Side-chain replacements in a minibinder against a Cro/CI family regulator

The target is a Cro/CI family transcriptional regulator from Lactobacillaceae, or possibly one domain of it.

Target sequence: MSKNRLKEMRKKQSKTLKEISEKTGISDVNLSRYENNKIEPKKSTWEKLAKFYGVRPAYLIGWED

Starting minibinder: SLSEEEALEIFLVEIYADYIFNELDMKLDKLKEMKKAGKSEKAKQALIDEILKNAKALAIEVVRRNGRPESVIEKVFQKAKAMLEAEIKKILA

Co-folded model of the target and the binder:
């Protein structure tokens, strides 16, 4: 059971999936699936989300503190 | 023993219901805070009604936006509603 920080980061900004989708161009339905560990984002998707949230990809993925 | 079409529909209904649940997660958090704060039953019920109304609107929007048959809307809504009601029951327990 691998847990990433996508939902945590979105909630910290008080944003809906649609709002993240609007800012990043990533599908809101796919963002939901990434948050729930239903599918694995590509490396470029991790990099885009990490840049959006202002963190390193490894932090967002849950590999580091 | 499901056809490919039936399996796809079940899969999409689950995906869209999960999406609706996640899109409403902050409203569920608000309901939890209202319970902790001892807000009135009327105020909590008003938020519950809003959550379910928004779930229906989201089911309509996401099914249509993704070009799926209208018949899928009700299935998505009913699954999302069941998930939301289960969580609401836990919050209010």
């Amino acid at each position: 059971m691998s847990k990433n920080r996508l939902k945590e980061m979105r909630k910290k900004q008080s944003k809906t999936l649609k709002e993240i989708s609007e800012k990043t161009g990533i599908s809101d339905v796919n963002l939901s699936r990434y948050e729930n560990n239903k599918i694995e984002p590509k490396k470029s998707t991790w990099e885009k989300l990490a840049k959006f949230y202002g963190v390193r990809p490894a932090y967002l993925i849950g590999w580091e503190d | 023993s499901l056809s490919e079409e039936e399996a796809l529909e079940i899969f999409l209904v689950e995906i869209y219901a999960d999406y609706i649940f996640n899109e409403l997660d902050m409203k569920l958090d608000k309901l939890k805070e209202m319970k902790k704060a001892g807000k009135s039953e009327k105020a909590k019920q008003a938020l519950i009604d809003e959550i379910l109304k928004n779930a229906k609107a989201l089911a309509i929007e996401v099914v249509r936006r993704n070009g799926r048959p209208e018949s899928v809307i009700e299935k998505v809504f009913q699954k999302a509603k069941a998930m939301l009601e289960a969580e609401i029951k836990k919050i209010l327990a």

All structures and binding effects here come from computation rather than measurement.

The first candidate makes two replacements in the binder's first helix, Y19N and N22T. Y19 lies against the target's L17, D28, V29 and S32 and hydrogen-bonds to D28, while N22 hydrogen-bonds to target S32 and N36. Basically, the pair pushes predicted binding sharply downward. No reliable bound structure emerges. Losing the broad aromatic ring is a plausible cause, but the two changes cannot be separated.

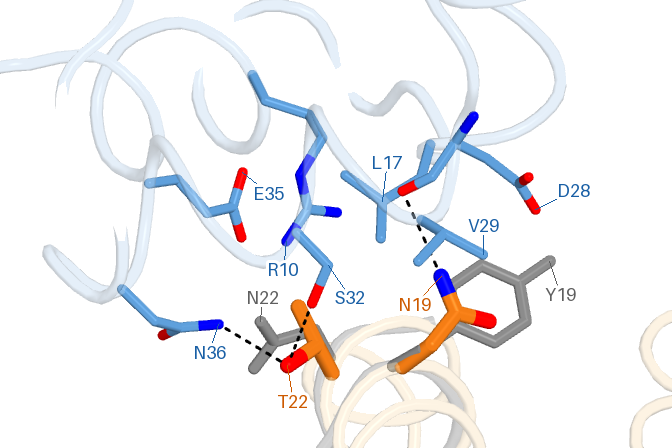
Y19N and N22T, with old side chains in gray, new ones in orange, and target R10, L17, D28, V29, S32, E35 and N36 in blue. Throughout, dashed lines are the polar contacts of just the one model drawn; a bond that most other predictions lack is treated as absent in the text.

Back on the starting design, E23I replaces a glutamate that touches target T16 and L17 and hydrogen-bonds to the backbone of L17 and K18. Compared with the start, this binder shows a large loss of predicted affinity. It cannot be placed on the target with confidence, probably because isoleucine's side chain cannot accept those hydrogen bonds.

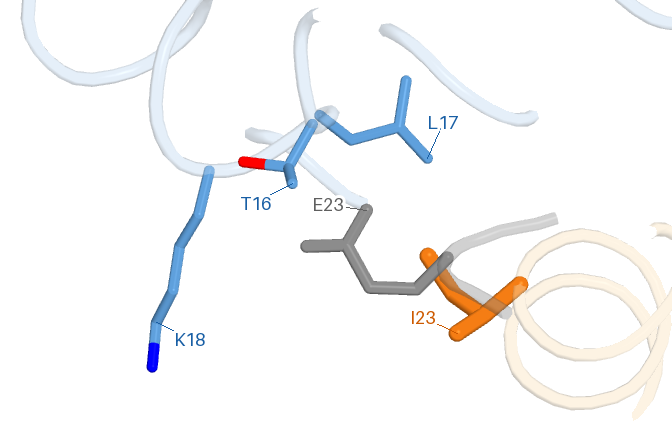
E23I beside target T16, L17 and K18.

I10V trims a first-helix residue that has no consistent contact with the target. The replacement likely leaves complex formation unaffected. Valine stays out of the interface too, and the start remains the best design so far.

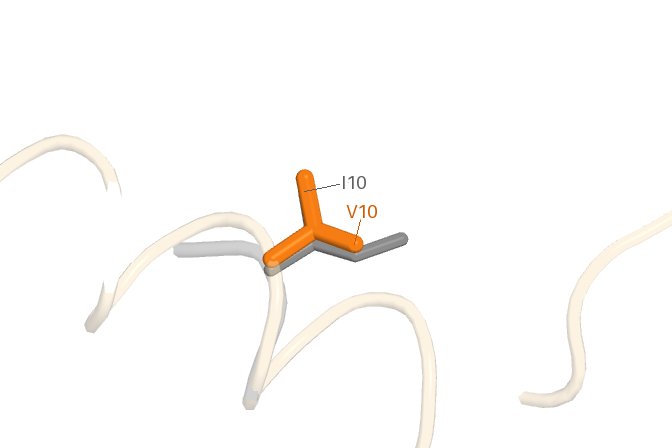
I10V, with no target residue close enough to draw.

D18I replaces an aspartate that only grazes target S32, N36 and K38. Basically, predicted binding goes nowhere. The isoleucine rests against target N36 and the binder's Y16 meets target V29, but these contacts bring no evident benefit, and the change is dropped.

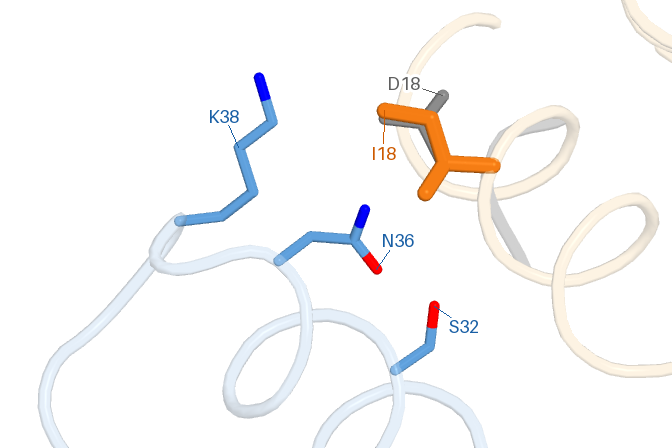
D18I near target S32, N36 and K38.

The next candidate combines D18F, at the same peripheral position, with D25L. The binder's D25 forms a salt bridge with target R10 and leans on K11. Compared with the best design so far, the binder carrying both shows a steep loss of modelled affinity. Its placement becomes uncertain, which could reflect the missing salt bridge, the bulky phenylalanine or both.

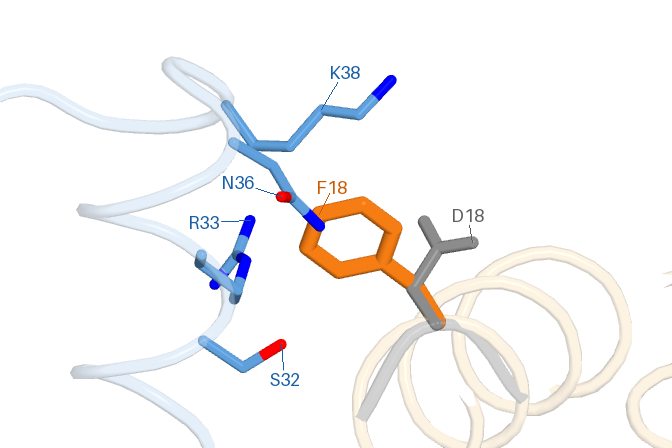
D18F laid onto the earlier design's pose, with target S32, R33, N36 and K38.

D25Q changes that partner of target R10 alone, giving it a neutral amide. This is predicted to strongly disfavor complex formation. No dependable complex results, suggesting that polarity is not enough here and that the negative charge facing the arginine matters.

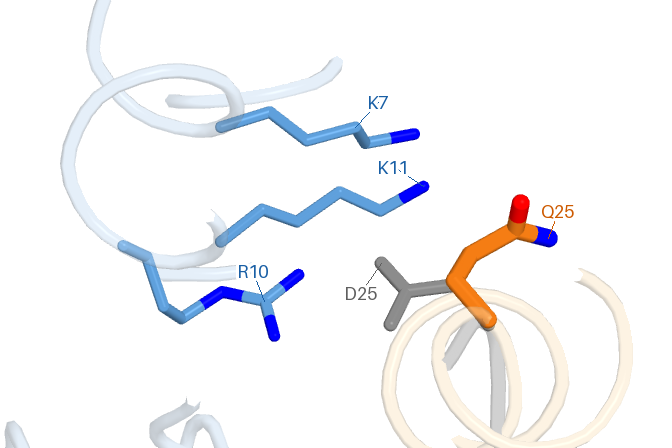
D25Q laid onto the earlier design's pose, with target K7, R10 and K11.

One helical turn along, D29W replaces an aspartate that makes a salt bridge with target K11. Basically, it pushes computed binding far downward. The bound arrangement is left unresolved. Tryptophan gives up the charge pairing and adds considerable bulk, and either could be responsible.

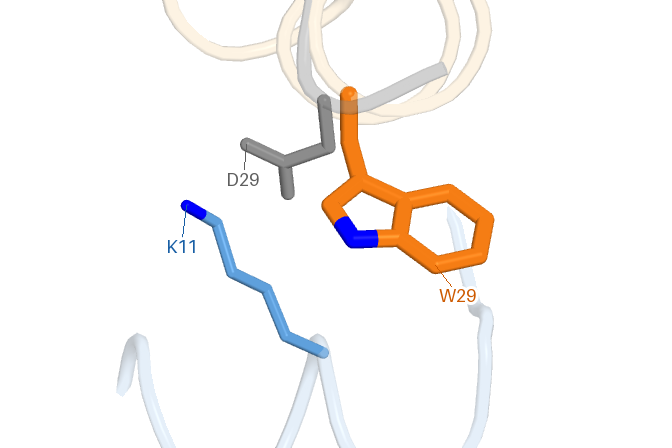
D29W beside target K11.

M26L replaces a methionine lying against target S14, K15 and T16. Compared with the best design so far, the binder carrying M26L shows a large gain in predicted affinity. Leucine sits against target K11, S14 and K15. Nearby, the binder's E23 gains a hydrogen bond to target T16 and contact with K18, and is no longer close to the negative charge of target D28. The more compact, less flexible leucine may seat the helix better against this loop. M26L is carried forward.

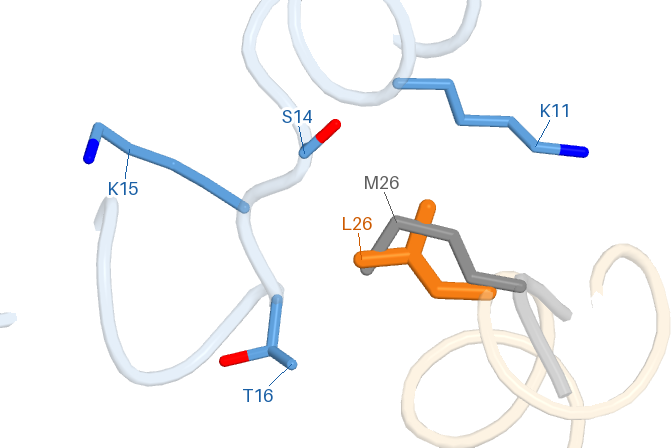
M26L with target K11, S14, K15 and T16.

On that background come L26V and R65V. L26 touches target K11, S14 and K15, while R65, in the binder's second helix, forms a salt bridge with target D28. Together they likely disfavor complex formation, and by a wide margin. V26 reaches only target S14, and V65 makes no lasting contact. Packing and a charge pair disappear at once, so neither replacement takes the blame alone.

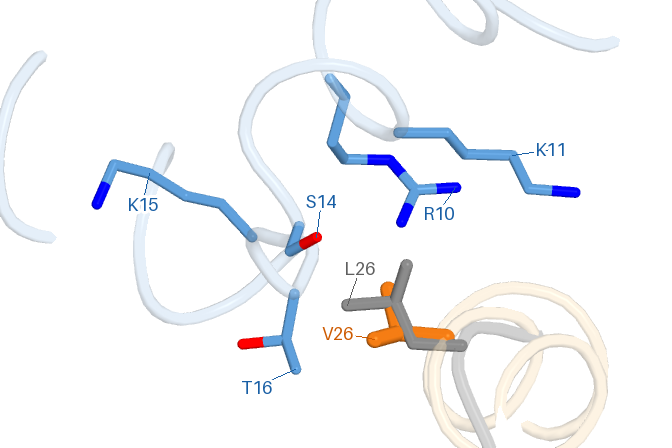
L26V with target R10, K11, S14, K15 and T16.

L26Q puts a polar side chain where leucine meets target K11, S14 and K15. Basically, it sends predicted binding steeply downward. There is no trustworthy complex to inspect, but the site seems to prefer a nonpolar group, perhaps to cover the hydrocarbon stems of the two lysines.

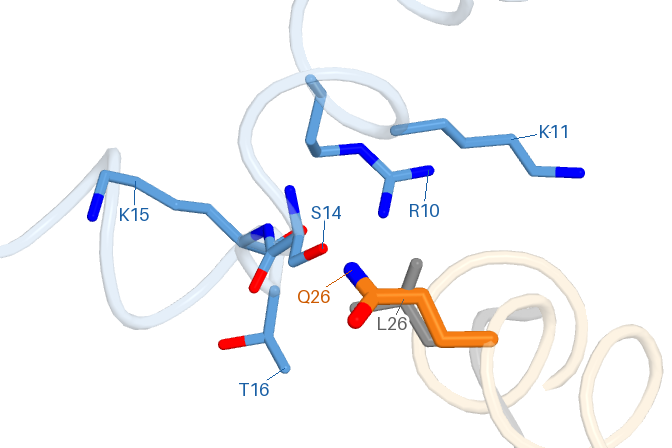
L26Q with target R10, K11, S14, K15 and T16.

N66E changes a second-helix asparagine that makes no regular contact with the target. Compared with the best design so far, this binder shows a gain in computed affinity. The glutamate makes no regular contact either, so the contacts do not explain the result. Longer-range attraction to the positively charged target is one possibility. N66E is kept alongside M26L.

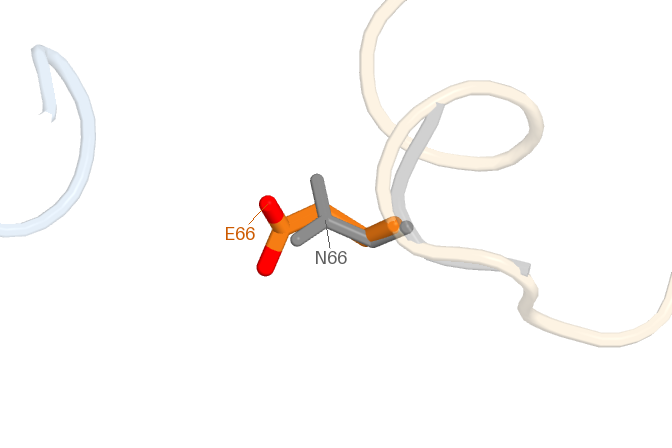
N66E, with no target residue close enough to draw.

The next candidate pairs A17S with N22D. The binder's A17 does not engage the target, while N22 at this stage hydrogen-bonds to target K7, S32 and N36. The pair likely favors complex formation. D22 keeps the bonds to target S32 and N36, forms a salt bridge with K7 and touches L17, which the binder's E23 releases. S17 stays out of contact. The salt bridge may outweigh having target E35's like charge nearby, though no candidate isolates N22D. Both replacements are carried forward.

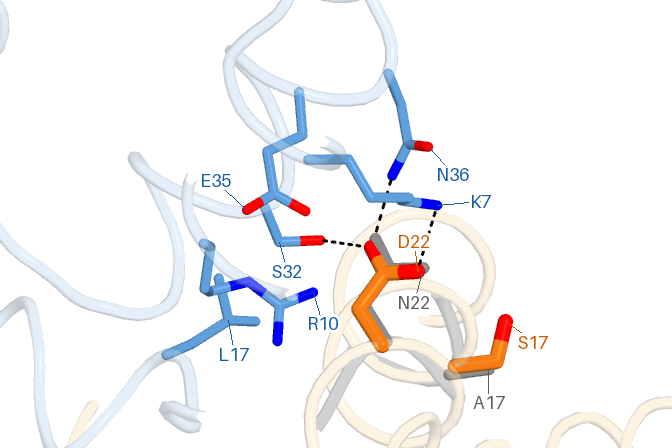
N22D and A17S, with target K7, R10, L17, S32, E35 and N36.

Y19L replaces the tyrosine that spans target L17, D28, V29 and S32. Basically, it pushes modelled binding downward. Leucine still touches target D28, V29 and S32, but loses L17 and the hydrogen bond to D28. Tyrosine's reach and hydroxyl group probably both contribute, and Y19 stays.

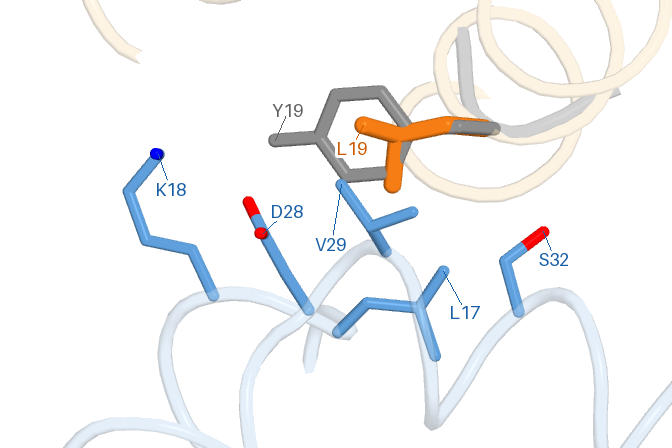
Y19L with target L17, K18, D28, V29 and S32.

E23D shortens the glutamate that now rests on target T16 and K18 and hydrogen-bonds to T16 and the backbone of L17 and K18. Compared with the best design so far, the binder carrying it shows a loss of predicted affinity. Aspartate keeps the backbone bonds and touches target L17, but gives up T16 and the packing against K18. Since the charge is the same, length appears to matter.

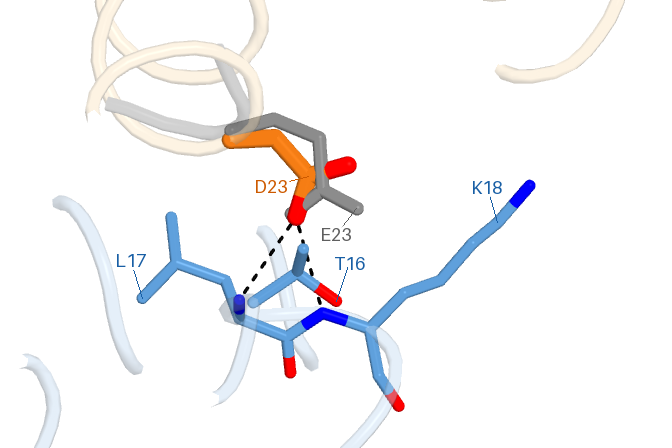
E23D beside target T16, L17 and K18.

E23Q keeps the length of that glutamate, which faces target T16, L17 and K18, and removes its charge. This likely leaves complex formation about the same. Glutamine retains the backbone bonds and the packing on target K18. It loses target T16, which the binder's L26 now touches. Together with E23I and E23D, this suggests that accepting hydrogen bonds at a suitable reach matters more than charge. E23 is retained.

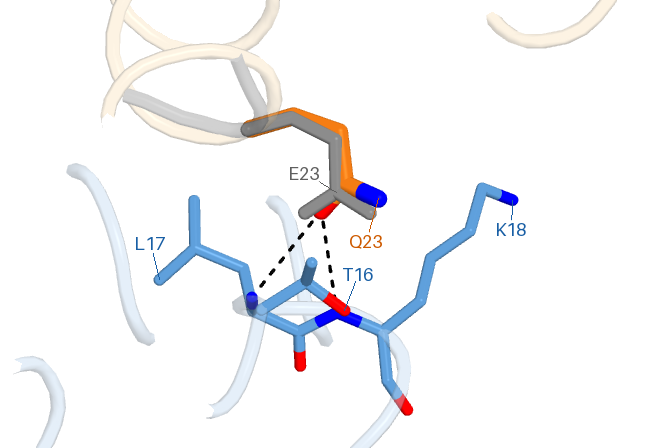
E23Q beside target T16, L17 and K18.

D29E lengthens the acid paired with target K11. Basically, expected binding stays where it is. Glutamate preserves the salt bridge and also lies against that lysine, while the binder's D25 comes near the like-charged target E35. Either acid seems to serve, and D29 remains.

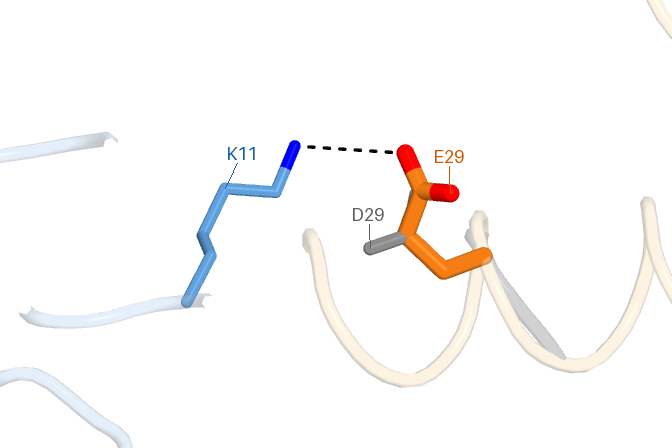
D29E beside target K11.

Another candidate combines F11R with E61M. The binder's F11 brushes target R33, and E61, in the second helix, forms a salt bridge with target K18. Compared with the best design so far, it shows essentially no change in predicted affinity. Neither new residue holds a target contact, and target L17 touches the binder's E23 in place of D22. The lost salt bridge may be dispensable, although the two effects could offset each other. Neither is kept.

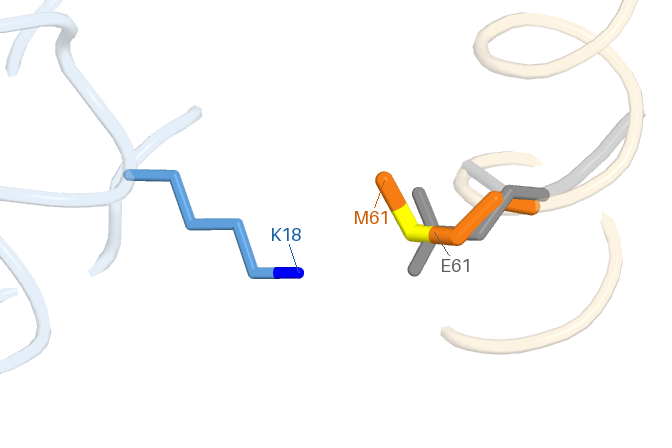
E61M near target K18.

D18N neutralizes the aspartate at the fringe of target S32, N36 and K38. It likely leaves complex formation unaffected. Asparagine just skims target S32 and K38, while the binder's D22 loses target L17 and D25 approaches target E35. As with D18I, the position seems to contribute little, and the replacement is set aside.

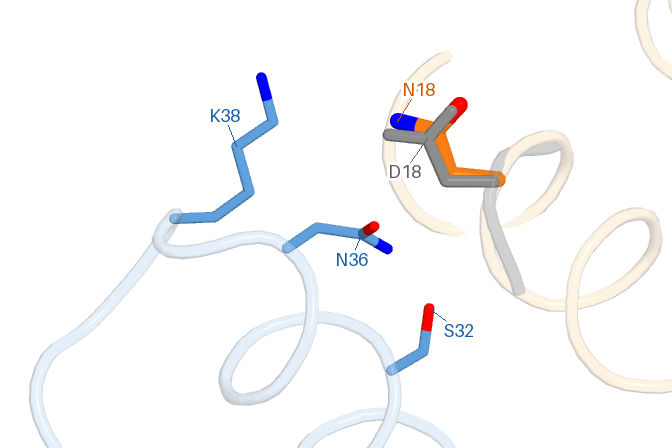
D18N near target S32, N36 and K38.

The best design overall carries A17S, N22D, M26L and N66E. It is predicted to bind far better than the start, with a confidently modelled interface.

Final sequence: SLSEEEALEIFLVEIYSDYIFDELDLKLDKLKEMKKAGKSEKAKQALIDEILKNAKALAIEVVRREGRPESVIEKVFQKAKAMLEAEIKKILA

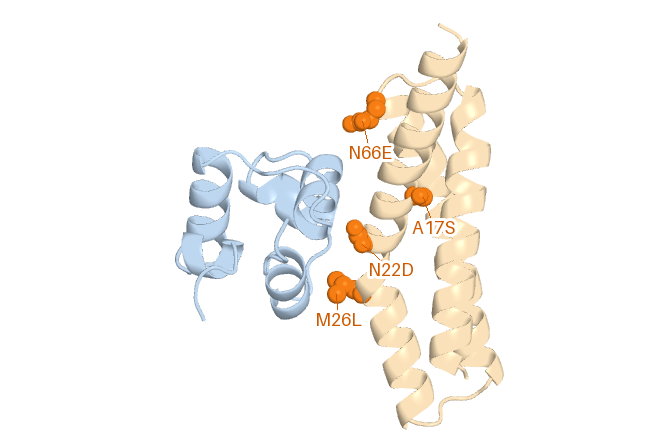
The final complex, with the target in pale blue, the binder in pale orange and the side chains that differ from the start as orange spheres.

The predictions favor a first helix that offers acids to the target's basic residues: D22 to K7, D25 to R10, and aspartate or glutamate at binder position 29 to K11. They also favor tyrosine at 19 across target L17, D28, V29 and S32, glutamate or glutamine at 23 for the backbone of target L17 and K18, and leucine at 26 against target K11, S14 and K15. The final model further pairs the binder's E14, I15, Y16 and R65 with target K38, R33, V29 and D28 respectively, though none is varied alone. Outside the interface, glutamate is preferred to asparagine at 66.

The changes to avoid, by these predictions, are shrinking Y19, making position 23 shorter or nonpolar, neutralizing D25, putting a polar residue at 26, and trading the acid at 29 for a bulky aromatic.